# Recognition of an archaeal Nmd3 domain by a helical minibinder

The starting design was an 82-residue minibinder that laid its second and third helices against the Nmd3 N-terminal domain-containing protein of a Candidatus Woesearchaeota archaeon. The structures and binding effects described here, however plausible, were all computed and never measured.

Target sequence: MKEGIYSNEGYFEAKLQIRPADKKIIDYALSEITKRKNVFIAKEVKLKTGIDFYITSYRFAVSLARNMKRKFGGEIKISRQLYTQHYLTSKLVYRITVLYRVKKQPL

Starting design: NREERLRKYKKLYREAKKVFKIYKRYAKEDDARTIIIFENNLRKFKEAIEDPSISEEEKERLFRAQRSQYNWVLRNLYRLLQ

Helix 2 lay along a target helix and the neighboring strand. Binder I37 sat against target L30, I41 and E44, while binder N41 and K44 hydrogen-bonded to exposed target backbone. Helix 3 crossed target Y11, F40 and A42, and its W72 rested on target K43 and E44. Each mutant was built from the working design, the best found up to that point, and compared with it.

## The two helices and the surface around target F40

In the I37V/I54H/R64I mutant, predicted recognition of the target was far poorer. The shorter valine kept target I41 but no longer reached L30 or E44. Binder H54 gained a hydrogen bond to target N38, and I64 lay against target G10 and Y11, but several polar contacts elsewhere disappeared. Thinner packing at position 37 was a plausible cause, although that swap was never tested alone.

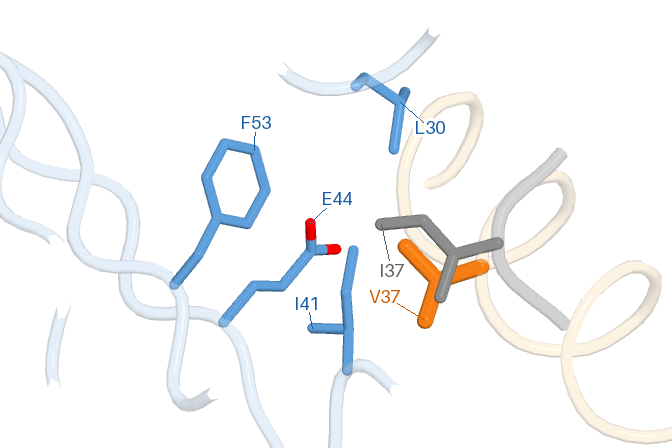
I37V beside target L30, I41, E44 and F53, with the old side chain in gray, the new one in orange and target residues in blue. Only one of the repeated predictions is pictured each time, with dashes for its possible hydrogen bonds; a bond that most other predictions lack is treated as absent in the text.

Against the starting design, L62A was predicted to make a better binder, and it became the working design. The helix 3 leucine had touched target N38 and F40, whereas alanine met only F40. Binder F45 also eased away from that ring, and binder R61 and S68 lost polar contacts. These losses did not explain the gain, though a smaller side chain may have let the helix settle more comfortably.

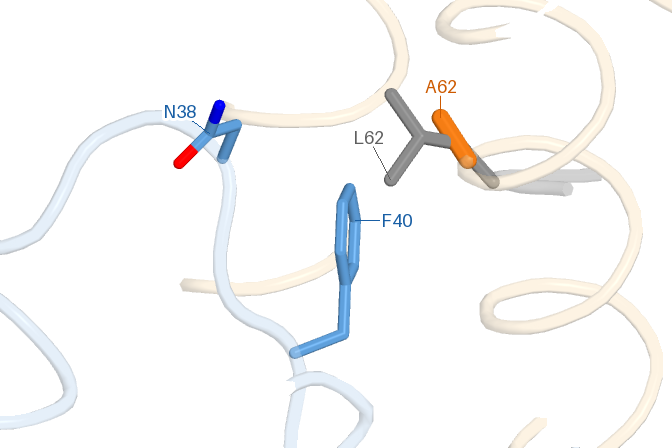
L62A with target N38 and F40.

In a word, the prediction for I37K/E57Y/Y70L was worse, and by a wide margin. The mutant could not be placed reliably on the target. In helix 3, position 57 had only grazed target K91 and position 70 had no consistent contact. Suspicion therefore fell on the lysine, which brought a charge to the site beside nonpolar target L30 and I41.

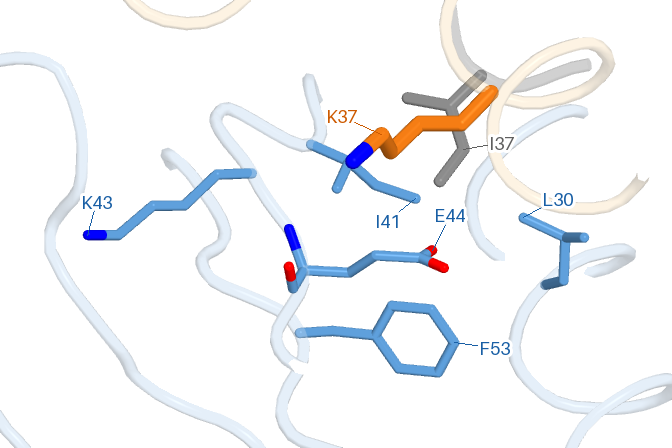
I37K with target L30, I41, K43, E44 and F53.

Given I37D/N41L/R64K, the mutant was expected to fall far short of the working design, and its binding arrangement was uncertain. Aspartate would put a negative charge beside the same nonpolar residues and near target E44. Leucine at 41 could not supply asparagine's side-chain hydrogen bond to the backbone of target I41. Either might have been costly, and the effect of lysine at 64, previously an arginine against target Y11, could not be separated from them.

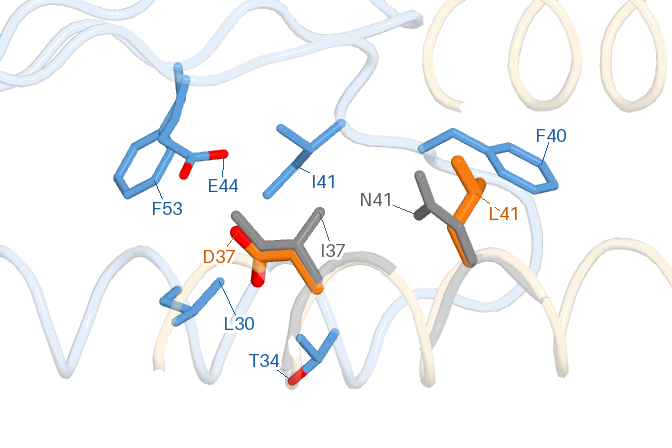
I37D and N41L, overlaid on the working design's pose, with target L30, T34, F40, I41, E44 and F53.

The F45V mutant was predicted to bind the target worse. Valine made closer contact with target F40 than the phenylalanine had, but binder N40 lost its hydrogen bond to the backbone of target T34. The larger residue may have helped hold helix 2 in place, and valine is also less favorable in a helix.

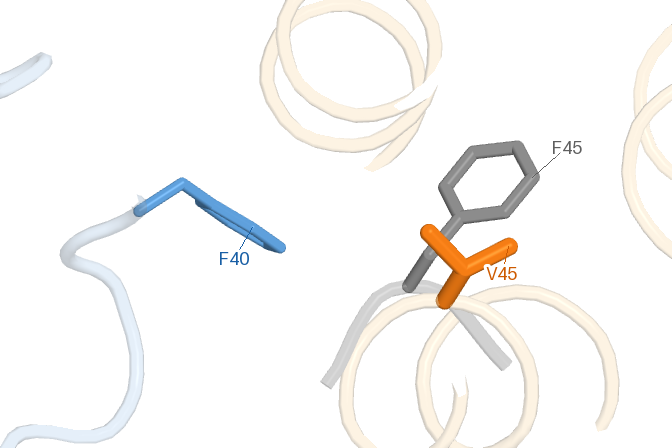
F45V beside target F40.

In the R61K mutant, predicted recognition was essentially intact. Lysine leaned on target Y11, which the arginine had only brushed, while binder Q69 lost its packing against target A42. The exchange kept the positive charge and brought no clear benefit, so the working design stood.

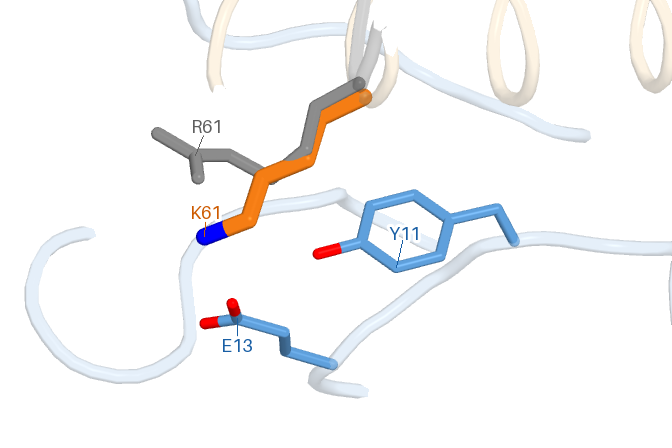
R61K with target Y11 and E13.

## The target helix and the edge of the sheet

Against the working design, R33H/N40M/R64L was predicted to give a better binder, and all three swaps were carried forward. Histidine touched target I26 and L30 more lightly than arginine had. Methionine gave up the hydrogen bond to the backbone of target T34 but spread across target I33, T34 and I41. Leucine maintained the contact with target Y11, and binder I37 now reached target F53. Broader nonpolar packing probably helped, though no single swap could be credited.

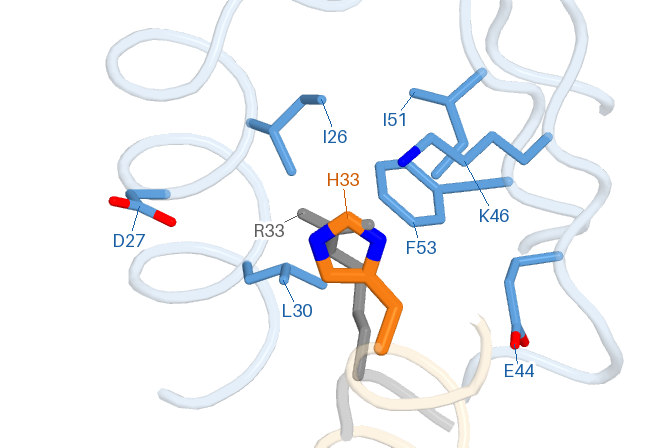
R33H among target I26, D27, L30, E44, K46, I51 and F53.

The one-word forecast for F38A/R61K/S68G/W72Q was better, and this mutant became the working design. Binder position 38 had no consistent target contact before or after, and K61 again leaned on target Y11. Glycine surrendered serine's hydrogen bond to the Y11 backbone and only skimmed target E9, G10 and A42. Glutamine dropped tryptophan's contact with target K43 but hydrogen-bonded to the backbone of target E44, a natural role for an amide beside a strand. Binder H33 and I36 also closed on target L30. Since R61K alone had been neutral, the gain probably involved the other swaps.

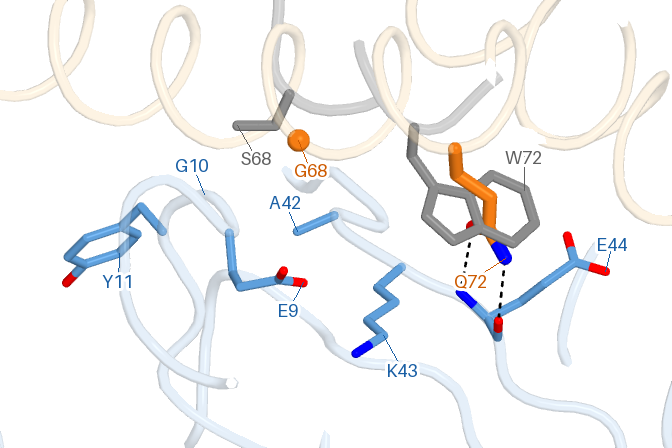
W72Q and S68G with target E9, G10, Y11, A42, K43 and E44.

With F45Y/K61M/Q72E, the mutant was expected to bind less well than the working design. Tyrosine stayed at the fringe of target F40, and methionine extended from target Y11 to F40 and T56. Glutamate lay against target K43 but lost the backbone bond to E44, and binder K44 lost its bond to the backbone of target T34. Replacing a hydrogen-bond donor with an acid near target E44 may have outweighed the extra packing.

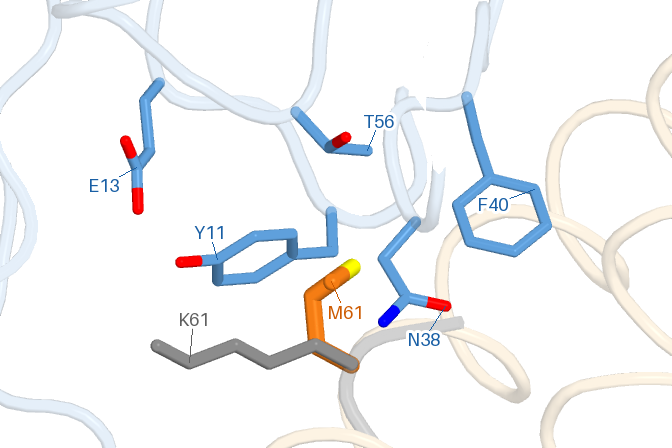
K61M with target Y11, E13, N38, F40 and T56.

The A62V mutant was predicted to bind about as well as the working design and was not adopted. Valine still met target F40, although binder L64 and A65 lost contact with target Y11 and F40, respectively. Together with the earlier leucine result, this suggested that position 62 had room for a modest side chain but gained nothing from bulk.

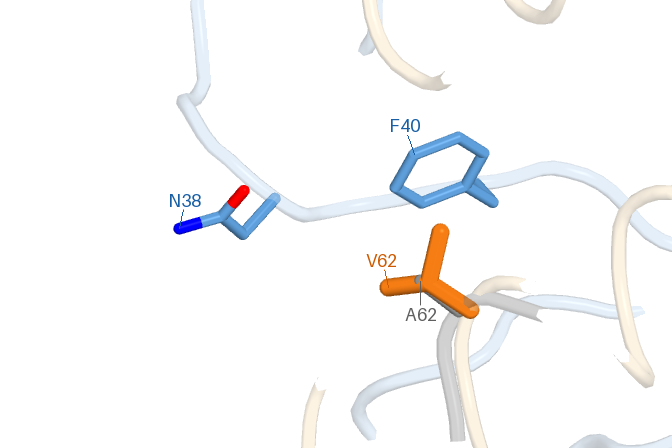
A62V with target N38 and F40.

In the D31Y/H33E/N41I/S53E mutant, predicted recognition was far poorer, and no dependable model of the complex emerged. Binder positions 31 and 53 had been marginal, near target K46 and K37. Glutamate at 33 would place an acid by target I26 and L30, with acidic D27 and E44 nearby. Isoleucine at 41 would remove the amide that bonded to target backbone. Both were plausible liabilities.

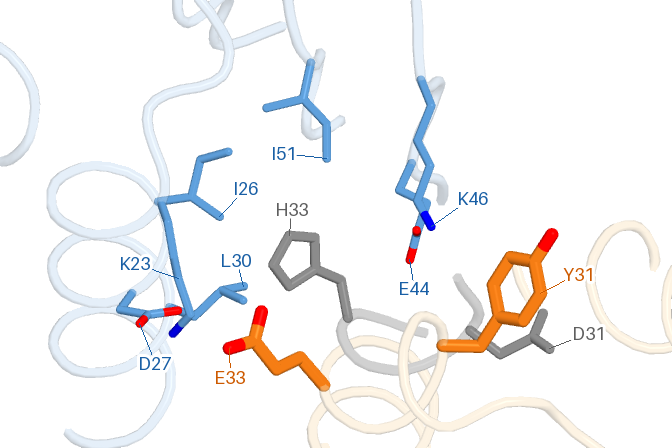
H33E and D31Y, overlaid on the working design's pose, with target K23, I26, D27, L30, E44, K46 and I51.

Against the working design, D30N/K44R/G68A/Q72K was predicted to leave a much poorer binder. Yet N30 kept the backbone bond to target K46, and R44 reproduced lysine's bonds to the backbone of target I33, T34, R36 and V39. Binder A68 gained packing against target A42, and K72 added a salt bridge to target E44. Only the contact between binder I36 and target L30 was lost elsewhere, so the contacts did not account for so large a decline.

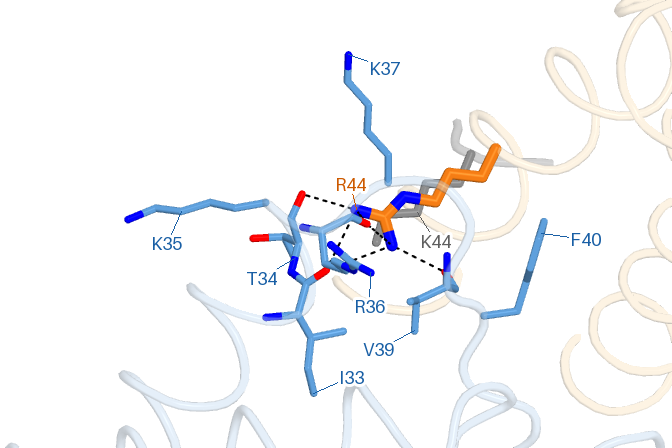
K44R with target I33, T34, K35, R36, K37, V39 and F40.

## Helix 3 and the rim of the interface

Summed up in a word, the prediction for A65M was worse. Methionine retained alanine's contacts with target F40 and A42 and reached T56, while binder K61 formed a salt bridge to target E13. On helix 2, however, H33 shifted from target I26 and L30 toward K46, and I36 also left L30. The longer side chain may have acted as a wedge, tilting the binder off that nonpolar patch.

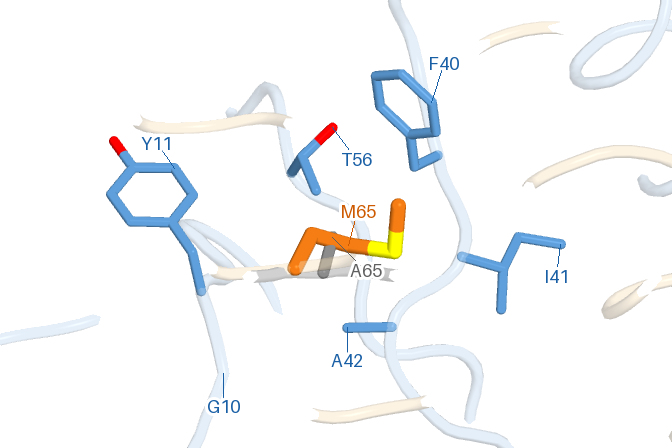
A65M with target G10, Y11, F40, I41, A42 and T56.

Given N71H, the mutant was expected to roughly equal the working design, which was retained. Histidine touched and hydrogen-bonded to target N8, a loop residue that asparagine had scarcely reached. A bond at such a peripheral site probably offered little over the bonds both partners could make with water.

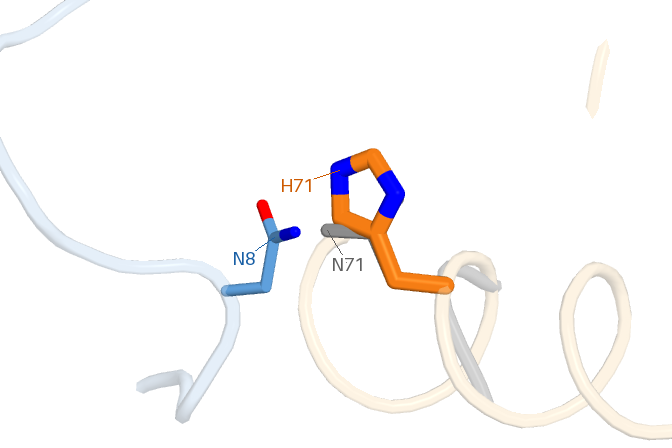
N71H beside target N8.

The E58D mutant was predicted to bind about equally well and was set aside. Both acids made only glancing contact with target N38, so shortening the side chain preserved the charge and disturbed little.

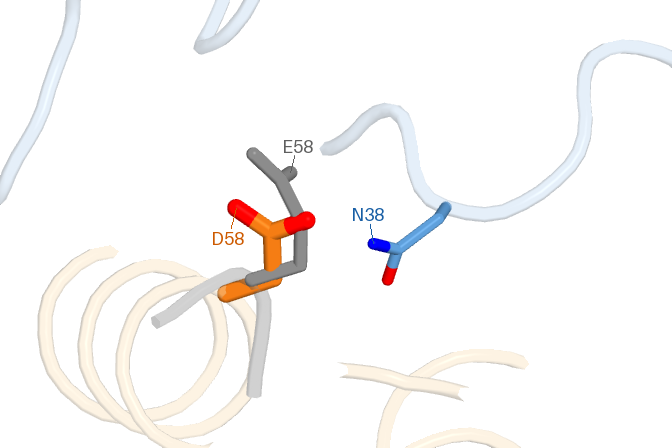
E58D beside target N38.

In the N41D/K44H/S53L/Q72R mutant, predicted recognition was much poorer, and the binder's placement became unreliable. Aspartate lacks asparagine's hydrogen-bond donor. Histidine is shorter than lysine and mostly uncharged, making it a poor candidate to serve the backbone carbonyls at the end of the target helix. Those losses were likely causes, but the swaps at 53, near target K37, and at 72, against target E44, could also have contributed.

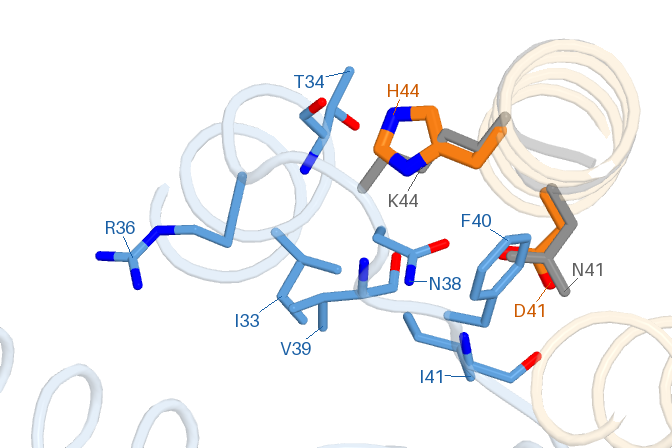
K44H and N41D, overlaid on the working design's pose, with target I33, T34, R36, N38, V39, F40 and I41.

Against the working design, E57R was predicted to leave binding about unchanged, and it was not kept. Glutamate had only brushed target K91, and arginine had no consistent partner. Tolerance of a charge reversal suggested that this position contributed little.

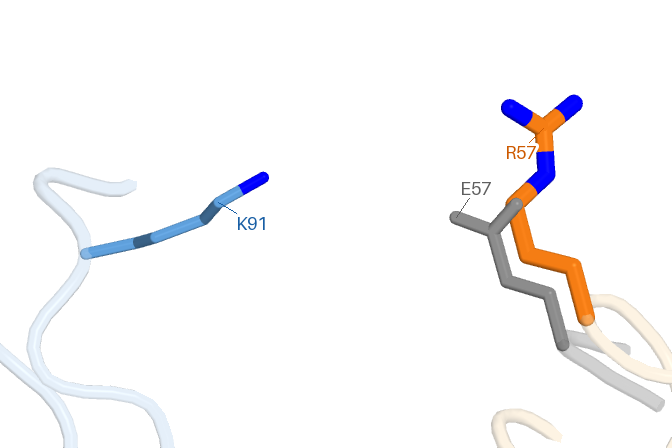
E57R near target K91.

In a word, Q72W was predicted to be worse. The restored tryptophan covered target K43 and E44 and hydrogen-bonded to both the backbone and side chain of E44, while binder H33 gained contact with target I51. These richer contacts did not explain the decline, though a large ring may have been ill suited to so charged a surface. This lone reversal supported a contribution from W72Q to the earlier four-swap gain.

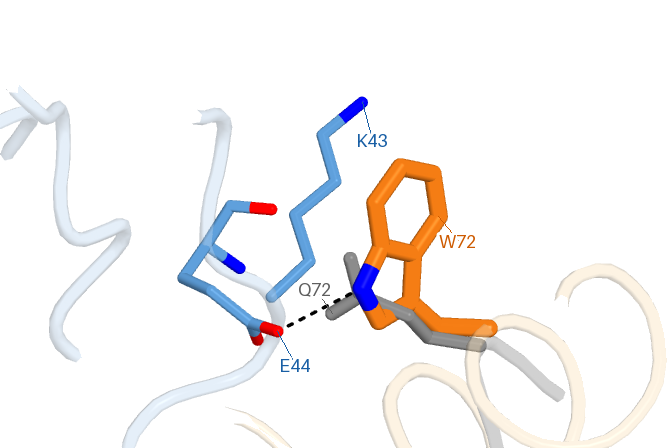
Q72W with target K43 and E44.

## The interface as a whole

The best design carried R33H/F38A/N40M/R61K/L62A/R64L/S68G/W72Q. It was predicted to bind far better than the starting design, and its interface was modelled with confidence.

Final design: NREERLRKYKKLYREAKKVFKIYKRYAKEDDAHTIIIAEMNLRKFKEAIEDPSISEEEKEKAFLAQRGQYNQVLRNLYRLLQ

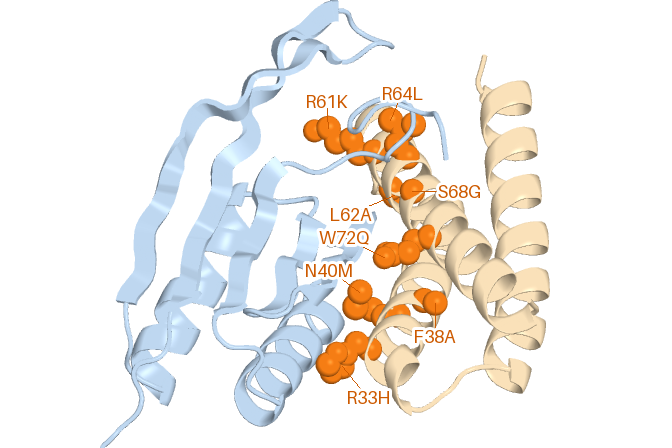
The final complex, with the target in pale blue, the binder in pale orange and side chains that differ from the start as orange spheres.

The predictions favored a nonpolar face on helix 2, with binder I37 against target L30, I41 and F53, supported by I36 and M40, with H33 alongside. They also favored hydrogen-bond donors for exposed target backbone: binder N41 for target I41, and K44 for the end of the target helix. Every mutant that changed position 37, 41 or 44 fared far worse, although always with other swaps present.

On helix 3, the predictions favored alanine or valine at 62 and alanine at 65 over target F40, and glutamine at 72 beside target E44. Binder K61 and L64 covered target Y11, while rim positions 57, 58 and 71 tolerated the swaps tested singly. The changes to avoid were bulk at 62, 65 or 72, valine at 45 and, less certainly, charge at 37 or loss of the donors at 41 and 44. Added contacts alone were no assurance of better predicted binding.